# Side-chain changes in a minibinder against a Stenotrophomonas DUF4375 domain-containing protein

The target was a DUF4375 domain-containing protein from Stenotrophomonas.

Target sequence: MQDQRYFAINALINDVYRGGLDAYFQNSAGGYIAEALAGLGEMQQLDVRDIVLAAQQLLFGNEAMEDHHAQRRLQIYRADGYLDDEVETALDALDGRFYALVDDGQLEELLKAYAERHRLYAAF

Starting minibinder sequence: MELEKELLDFLYDMKEAVENGEDVSDMKEELMERVKEIAKISVLGAILYVTAPSVLEMDDPEDILWDVNEAIDNTEDYIEEKEEEEQ

All structures and binding changes described here were computational predictions, not experimental observations.

## p.Ile47Gln

The first design replaced Ile47, which lay in the binder's third helix against target Asn10 and Asn14, with glutamine. The change was predicted to impair binding severely, and no reliable bound arrangement emerged. Although an amide might seem a natural partner for asparagines, the site probably needed the compact, nonpolar shape of isoleucine. The starting sequence remained the running best.

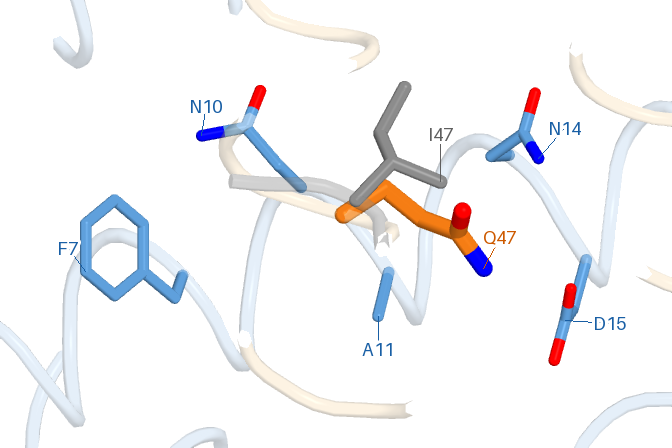
Close-up of p.Ile47Gln near target Asn10 and Asn14, with the old side chain in gray, the new one in orange and target residues in blue. Dashes in these pictures mark polar contacts in a single prediction; some don't hold up in repeat predictions, and the text doesn't count them.

## p.Pro53Lys

Pro53, also in the binder's third helix, only grazed target Tyr32. With lysine there, the design was expected to be a much stronger binder and became the running best.

Lys53 rested against Tyr32, plausibly because its long hydrocarbon stem could reach the ring, and removing proline may also have relaxed the helix. Binder Trp66 gained contact with target His69, and binder Glu70 with target Asn27. Meanwhile, binder Lys40 lost a backbone hydrogen bond to target Ala122, and Ile47 drew away from target Asn10.

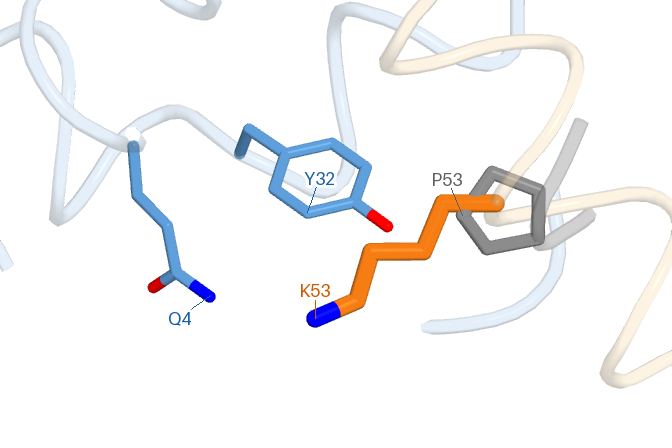
Close-up of p.Pro53Lys with target Gln4 and Tyr32.

## p.Lys40Tyr

In the binder's second helix, Lys40 leaned on the target's last residue, Phe124, and hydrogen-bonded to its backbone. Substituting tyrosine had a negative predicted effect. The ring settled against target Leu120 instead, which apparently did not make up for losing the hold that a flexible, positive side chain had on the chain end. Lysine was kept.

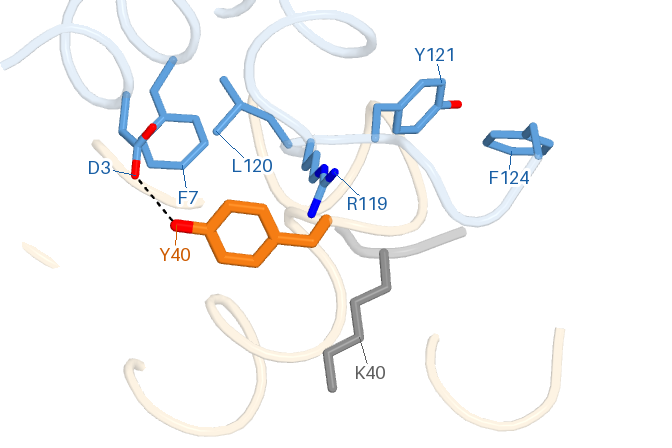
Close-up of p.Lys40Tyr with target Leu120, Tyr121 and Phe124.

## p.Ala39Leu + p.Ile47Val

This design enlarged binder Ala39, a second-helix residue at the fringe of target Tyr121 and Phe124, and shortened Ile47, which touched target Asn14. It ranked lower than the running best, and neither change was retained.

Leu39 reached target Phe7 and Tyr121, and Val47 still met Asn14, but binder Ala46 lost contact with Phe7. Leucine may have crowded that ring, or valine may have filled its site less well; the pairing left the cause open.

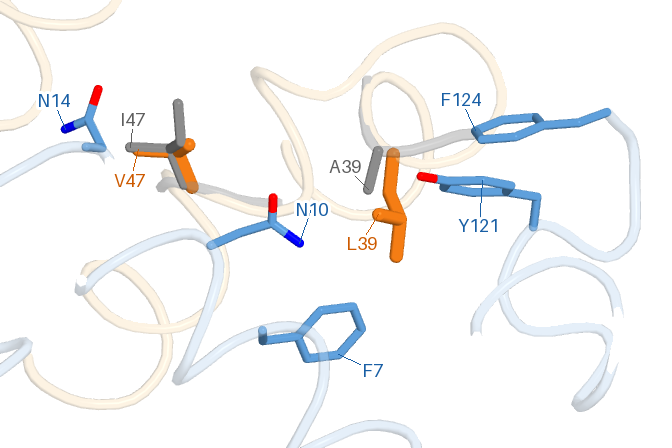
Close-up of p.Ala39Leu + p.Ile47Val with target Phe7, Asn14, Tyr121 and Phe124.

## p.Ile47Leu

Binder Ile47, lying against target Asn14, was next exchanged for its isomer leucine. The result was expected to be a weaker binder and was set aside. Leu47 still touched Asn14, so the contacts did not explain the decline. Since the two side chains share size and hydrophobicity, the position of the branch probably mattered.

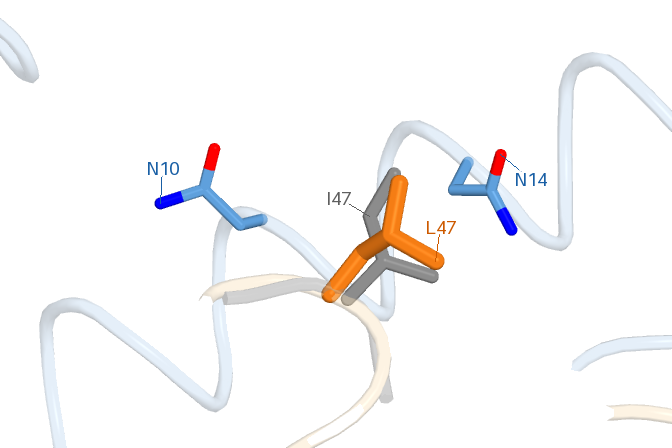
Close-up of p.Ile47Leu with target Asn10 and Asn14.

## p.Glu70Lys

Glu70, in the binder's fourth helix, sat against target Asn27. Reversing its charge with lysine left predicted binding about the same, and the running best stood. Lys70 only brushed Asn27, and binder Val50 lost contact with target Ala11. Neither the charge nor the fit at position 70 seemed decisive in this background.

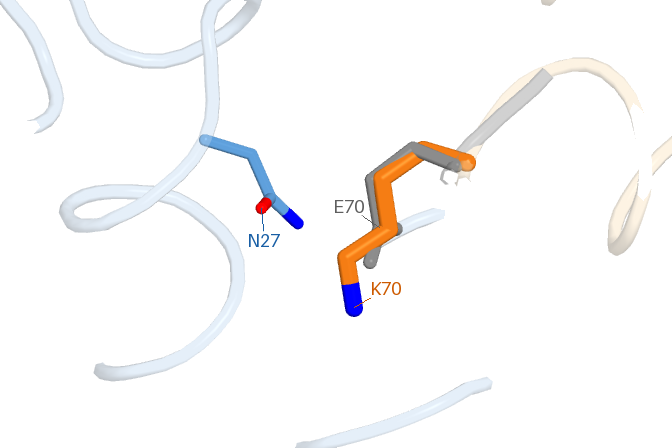
Close-up of p.Glu70Lys with target Asn27.

## p.Asp73Gln

One turn along the same helix, binder Asp73 made only glancing contact with target Arg18. A design with neutral glutamine there ranked about level with the running best and was not adopted. Gln73 was just as loosely engaged with Arg18, suggesting that the original charge had contributed little.

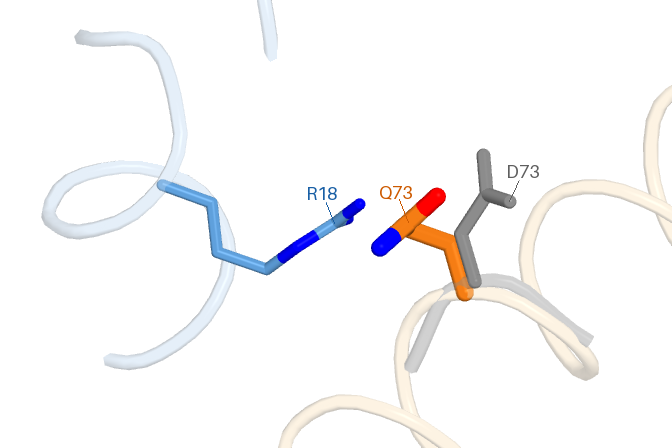
Close-up of p.Asp73Gln with target Arg18.

## p.Asp73Glu

Glutamate offered the same charge as binder Asp73 with a longer reach toward target Arg18, which the aspartate scarcely met. The predicted effect was neutral, so aspartate stayed. Glu73 did form a salt bridge with Arg18, but an ion pair near the surface may gain little once the cost of shedding water is paid.

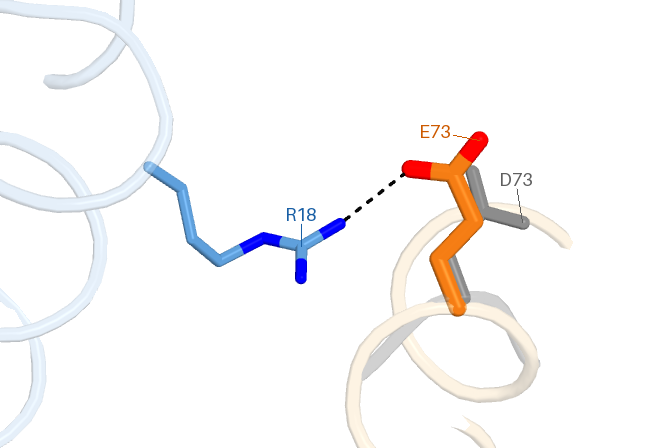
Close-up of p.Asp73Glu with target Arg18.

## p.Met14Leu + p.Val50Pro

Met14, in the binder's first helix, had no persistent contact with the target, whereas Val50, in the third, nestled among target Phe7, Ala11, Ala29 and Tyr32. Changing them to leucine and proline, respectively, was predicted to improve binding, and the pair entered the running best.

Leu14 remained away from the target, and Pro50 kept valine's partners. Binder Thr51 gained a backbone hydrogen bond with target Ser28, and binder Trp66 came against target Gln26, while Lys53 left target Tyr32. Proline may have bent the helix favorably, or leucine may have steadied the binder's fold, but neither change was tested alone.

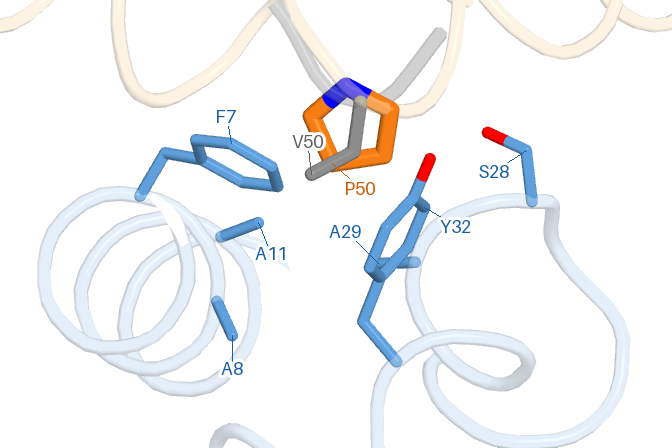
Close-up of p.Val50Pro with target Phe7, Ala11, Ser28, Ala29 and Tyr32.

## p.Met58Leu

From the loop after the third helix, binder Met58 lay across target His68 and His69. Leucine in its place made no appreciable difference to predicted binding and was not carried forward. It touched both histidines, although binder Ala39 lost contact with target Phe124. Either nonpolar side chain appeared able to cover these rings.

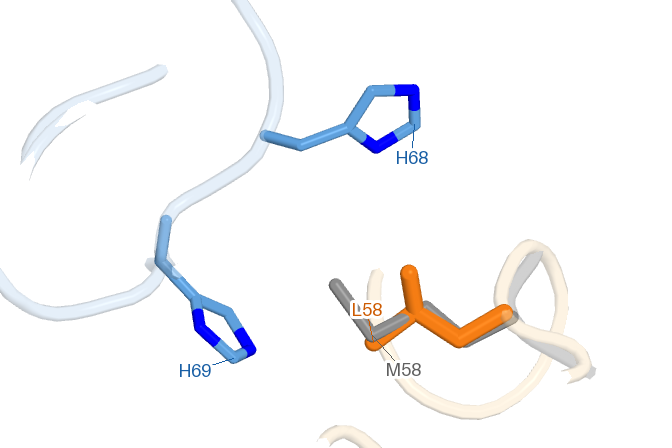
Close-up of p.Met58Leu with target His68 and His69.

## p.Ile47Leu + p.Pro50Arg

Two third-helix positions changed together: binder Ile47, beside target Asn14, became leucine, and Pro50, enclosed by target Phe7, Ala11, Ala29 and Tyr32, became arginine. This design ranked far lower, could not be placed on the target with confidence, and was discarded.

Leucine alone had been unfavorable in an earlier background without unsettling the complex so thoroughly. Forcing a long, charged arginine into a snug nonpolar site was therefore a likely further cause, though it was not isolated.

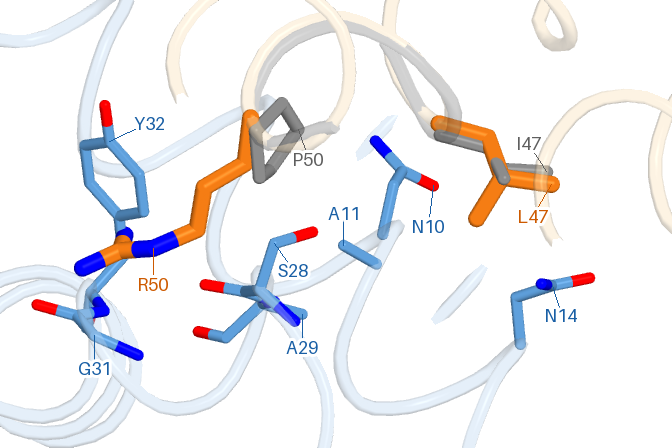
Close-up of p.Ile47Leu + p.Pro50Arg, laid onto the earlier design's pose, with target Ala11, Asn14, Ala29 and Tyr32.

## p.Ser42Ala

Ser42 occupied the loop between the binder's second and third helices and made no lasting contact with the target. The predicted effect of alanine was positive, and this design became the running best. Ala42 did not engage the target either, so the contacts offered no explanation. An indirect influence on the loop, and hence on the placement of the third helix, was one possibility.

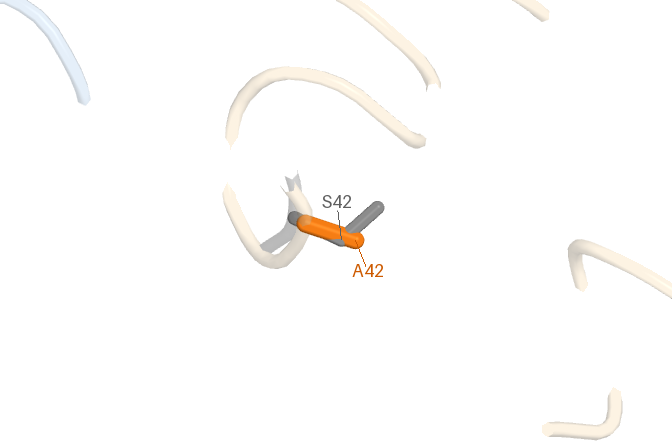
Close-up of p.Ser42Ala, with no target residue near enough to be drawn.

## p.Ala46Gly + p.Ile47Val

In the binder's third helix, Ala46 fitted against target Tyr6, Phe7 and Asn10, next to Ile47 on target Asn14. Trimming them to glycine and valine gave a design expected to be a much weaker binder, and both changes were dropped.

Gly46 lost Tyr6 and only skimmed Phe7 and Asn10, while Val47 touched Asn10 and Asn14. Removing alanine's methyl group probably left a gap and loosened the helix, although valine's share of the loss could not be separated.

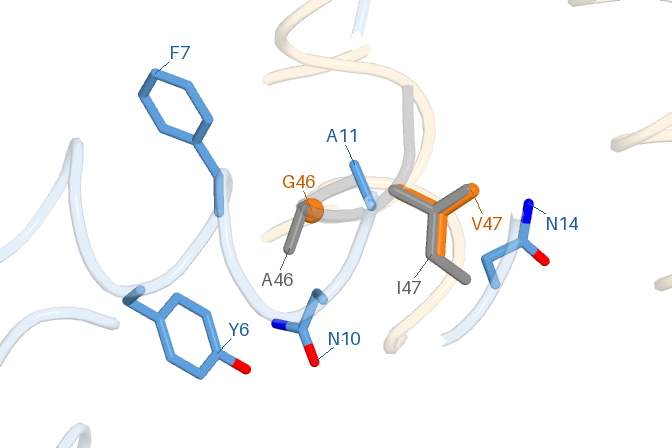
Close-up of p.Ala46Gly + p.Ile47Val with target Tyr6, Phe7, Asn10 and Asn14.

## p.Tyr49Ala

Binder Tyr49 extended from the third helix to meet target Phe7 and Tyr32. Cutting it back to alanine was predicted to impair binding greatly, so tyrosine was retained. Ala49 still touched Phe7 but no longer reached Tyr32. A broad ring spanning these aromatic residues likely buried surface that a methyl group could not.

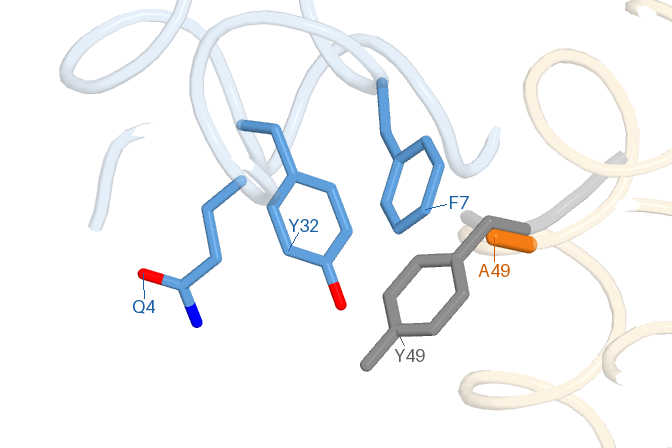
Close-up of p.Tyr49Ala with target Gln4, Phe7 and Tyr32.

## p.Ala39Ile

Binder Ala39, now resting on target Phe124, was replaced with isoleucine. The design ranked about the same as the running best and did not displace it. Ile39 added target Tyr6 to its contact with Phe124, and binder Pro50 picked up target Phe7, but binder Lys40 slipped off Phe124. These gains and losses may have cancelled.

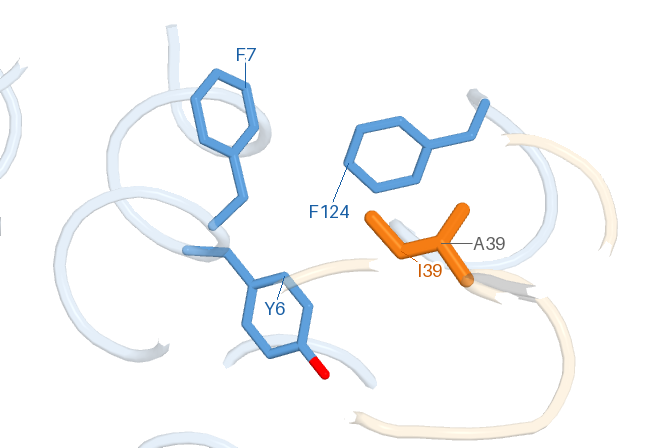
Close-up of p.Ala39Ile with target Tyr6, Phe7 and Phe124.

## p.Asp77Glu

Asp77, in the binder's fourth helix, formed a salt bridge with target Arg18. Lengthening it to glutamate had essentially no predicted effect, and aspartate remained. Glu77 preserved the bridge and also lay along the arginine, suggesting that either acid supplied the charge and that the extra contact added little.

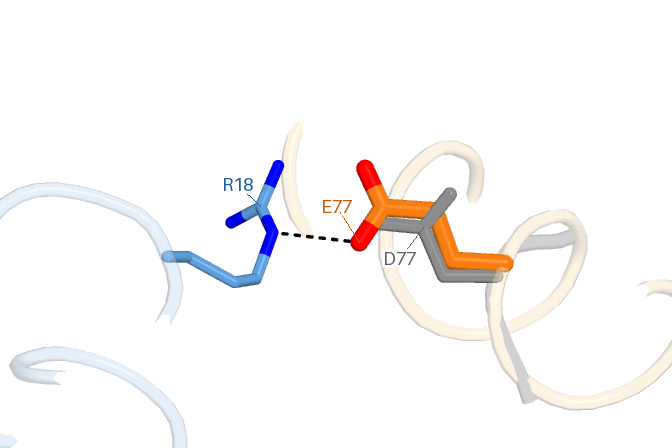
Close-up of p.Asp77Glu with target Arg18.

## p.Trp66Asn

Trp66, in the binder's fourth helix, was cradled by target Gln26, Asn27, His69 and Arg73 and hydrogen-bonded to Asn27. With asparagine substituted, the design ranked far lower and was not kept.

Asn66 retained only a marginal contact with Arg73. Binder Met58 and Asp67 both lost target His69, and binder Glu70 ended up near the like-charged target Asp15. The large indole ring had apparently both filled this site and held neighboring residues in position.

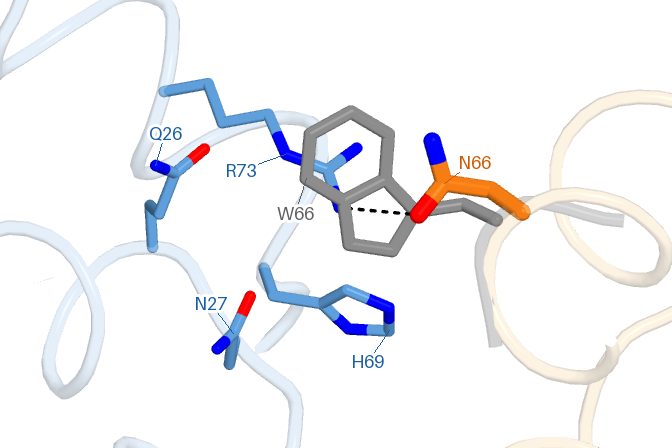
Close-up of p.Trp66Asn with target Gln26, Asn27, His69 and Arg73.

## p.Trp66Glu

Glutamate was also tried in place of binder Trp66 and its contacts with target Gln26, Asn27, His69 and Arg73. This design was expected to be a weaker binder, and tryptophan stayed.

Glu66 formed a salt bridge with Arg73, which may explain why the loss was smaller than with asparagine. However, binder Thr51 lost its hydrogen bonds to target Ser28, binder Asp67 left His69, and binder Glu70 again approached target Asp15. Charge pairing seemed an incomplete substitute for the ring.

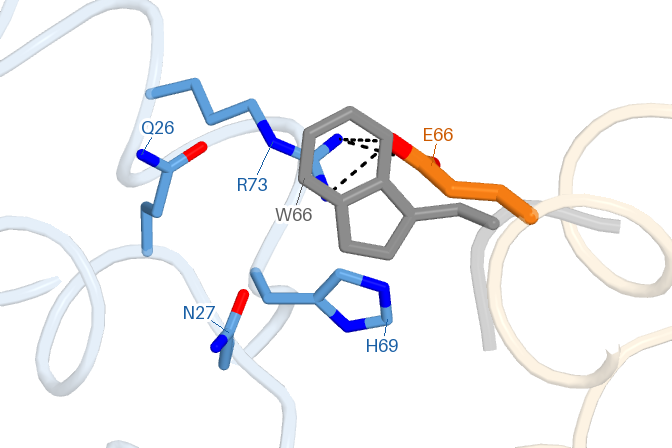
Close-up of p.Trp66Glu with target Gln26, Asn27, His69 and Arg73.

## The final design and the target's preferences

The best design overall carried p.Met14Leu + p.Ser42Ala + p.Val50Pro + p.Pro53Lys. It was expected to be a much stronger binder than the starting sequence, and its interface was predicted with confidence.

Final sequence: MELEKELLDFLYDLKEAVENGEDVSDMKEELMERVKEIAKIAVLGAILYPTAKSVLEMDDPEDILWDVNEAIDNTEDYIEEKEEEEQ

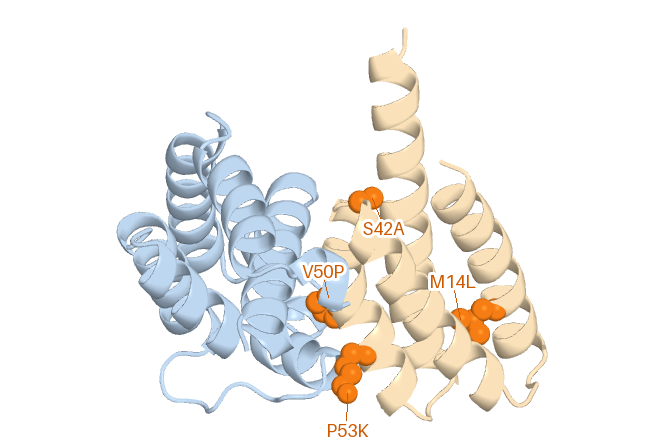
The final complex, with the target in pale blue, the binder in pale orange and side chains differing from the start as orange spheres.

The predictions favored a closely fitted third helix in the binder: alanine at 46 against target Tyr6, Phe7 and Asn10, isoleucine at 47 against Asn14, and an aromatic ring at 49 across Phe7 and Tyr32. Position 50 suited a compact nonpolar residue near target Ala11, Ala29 and Tyr32, with binder Thr51 hydrogen-bonding to target Ser28. The other main anchor was binder Trp66, among target Gln26, Asn27, His69 and Arg73. Lysine was preferred to tyrosine at binder position 40 and to proline at 53. Ala42, and Leu14 together with Pro50, were also favored, although neither Ala42 nor Leu14 held a contact with the target.

The binder's periphery was more permissive. Position 39 accepted alanine or isoleucine, and 58 methionine or leucine. Acids at 70, 73 and 77 all paired with target Arg18 in the final model, yet none of the changes tried there had shifted predicted binding appreciably.

The predictions argued against shrinking Tyr49, trading Trp66 for a smaller polar or acidic residue, and putting glutamine or leucine at 47. Glycine at 46, arginine at 50 and leucine at 39 were also suspect, though each was tried only alongside a change at 47. Overall, they favored preserving the binder's aromatic anchors and close nonpolar fit over adding salt bridges.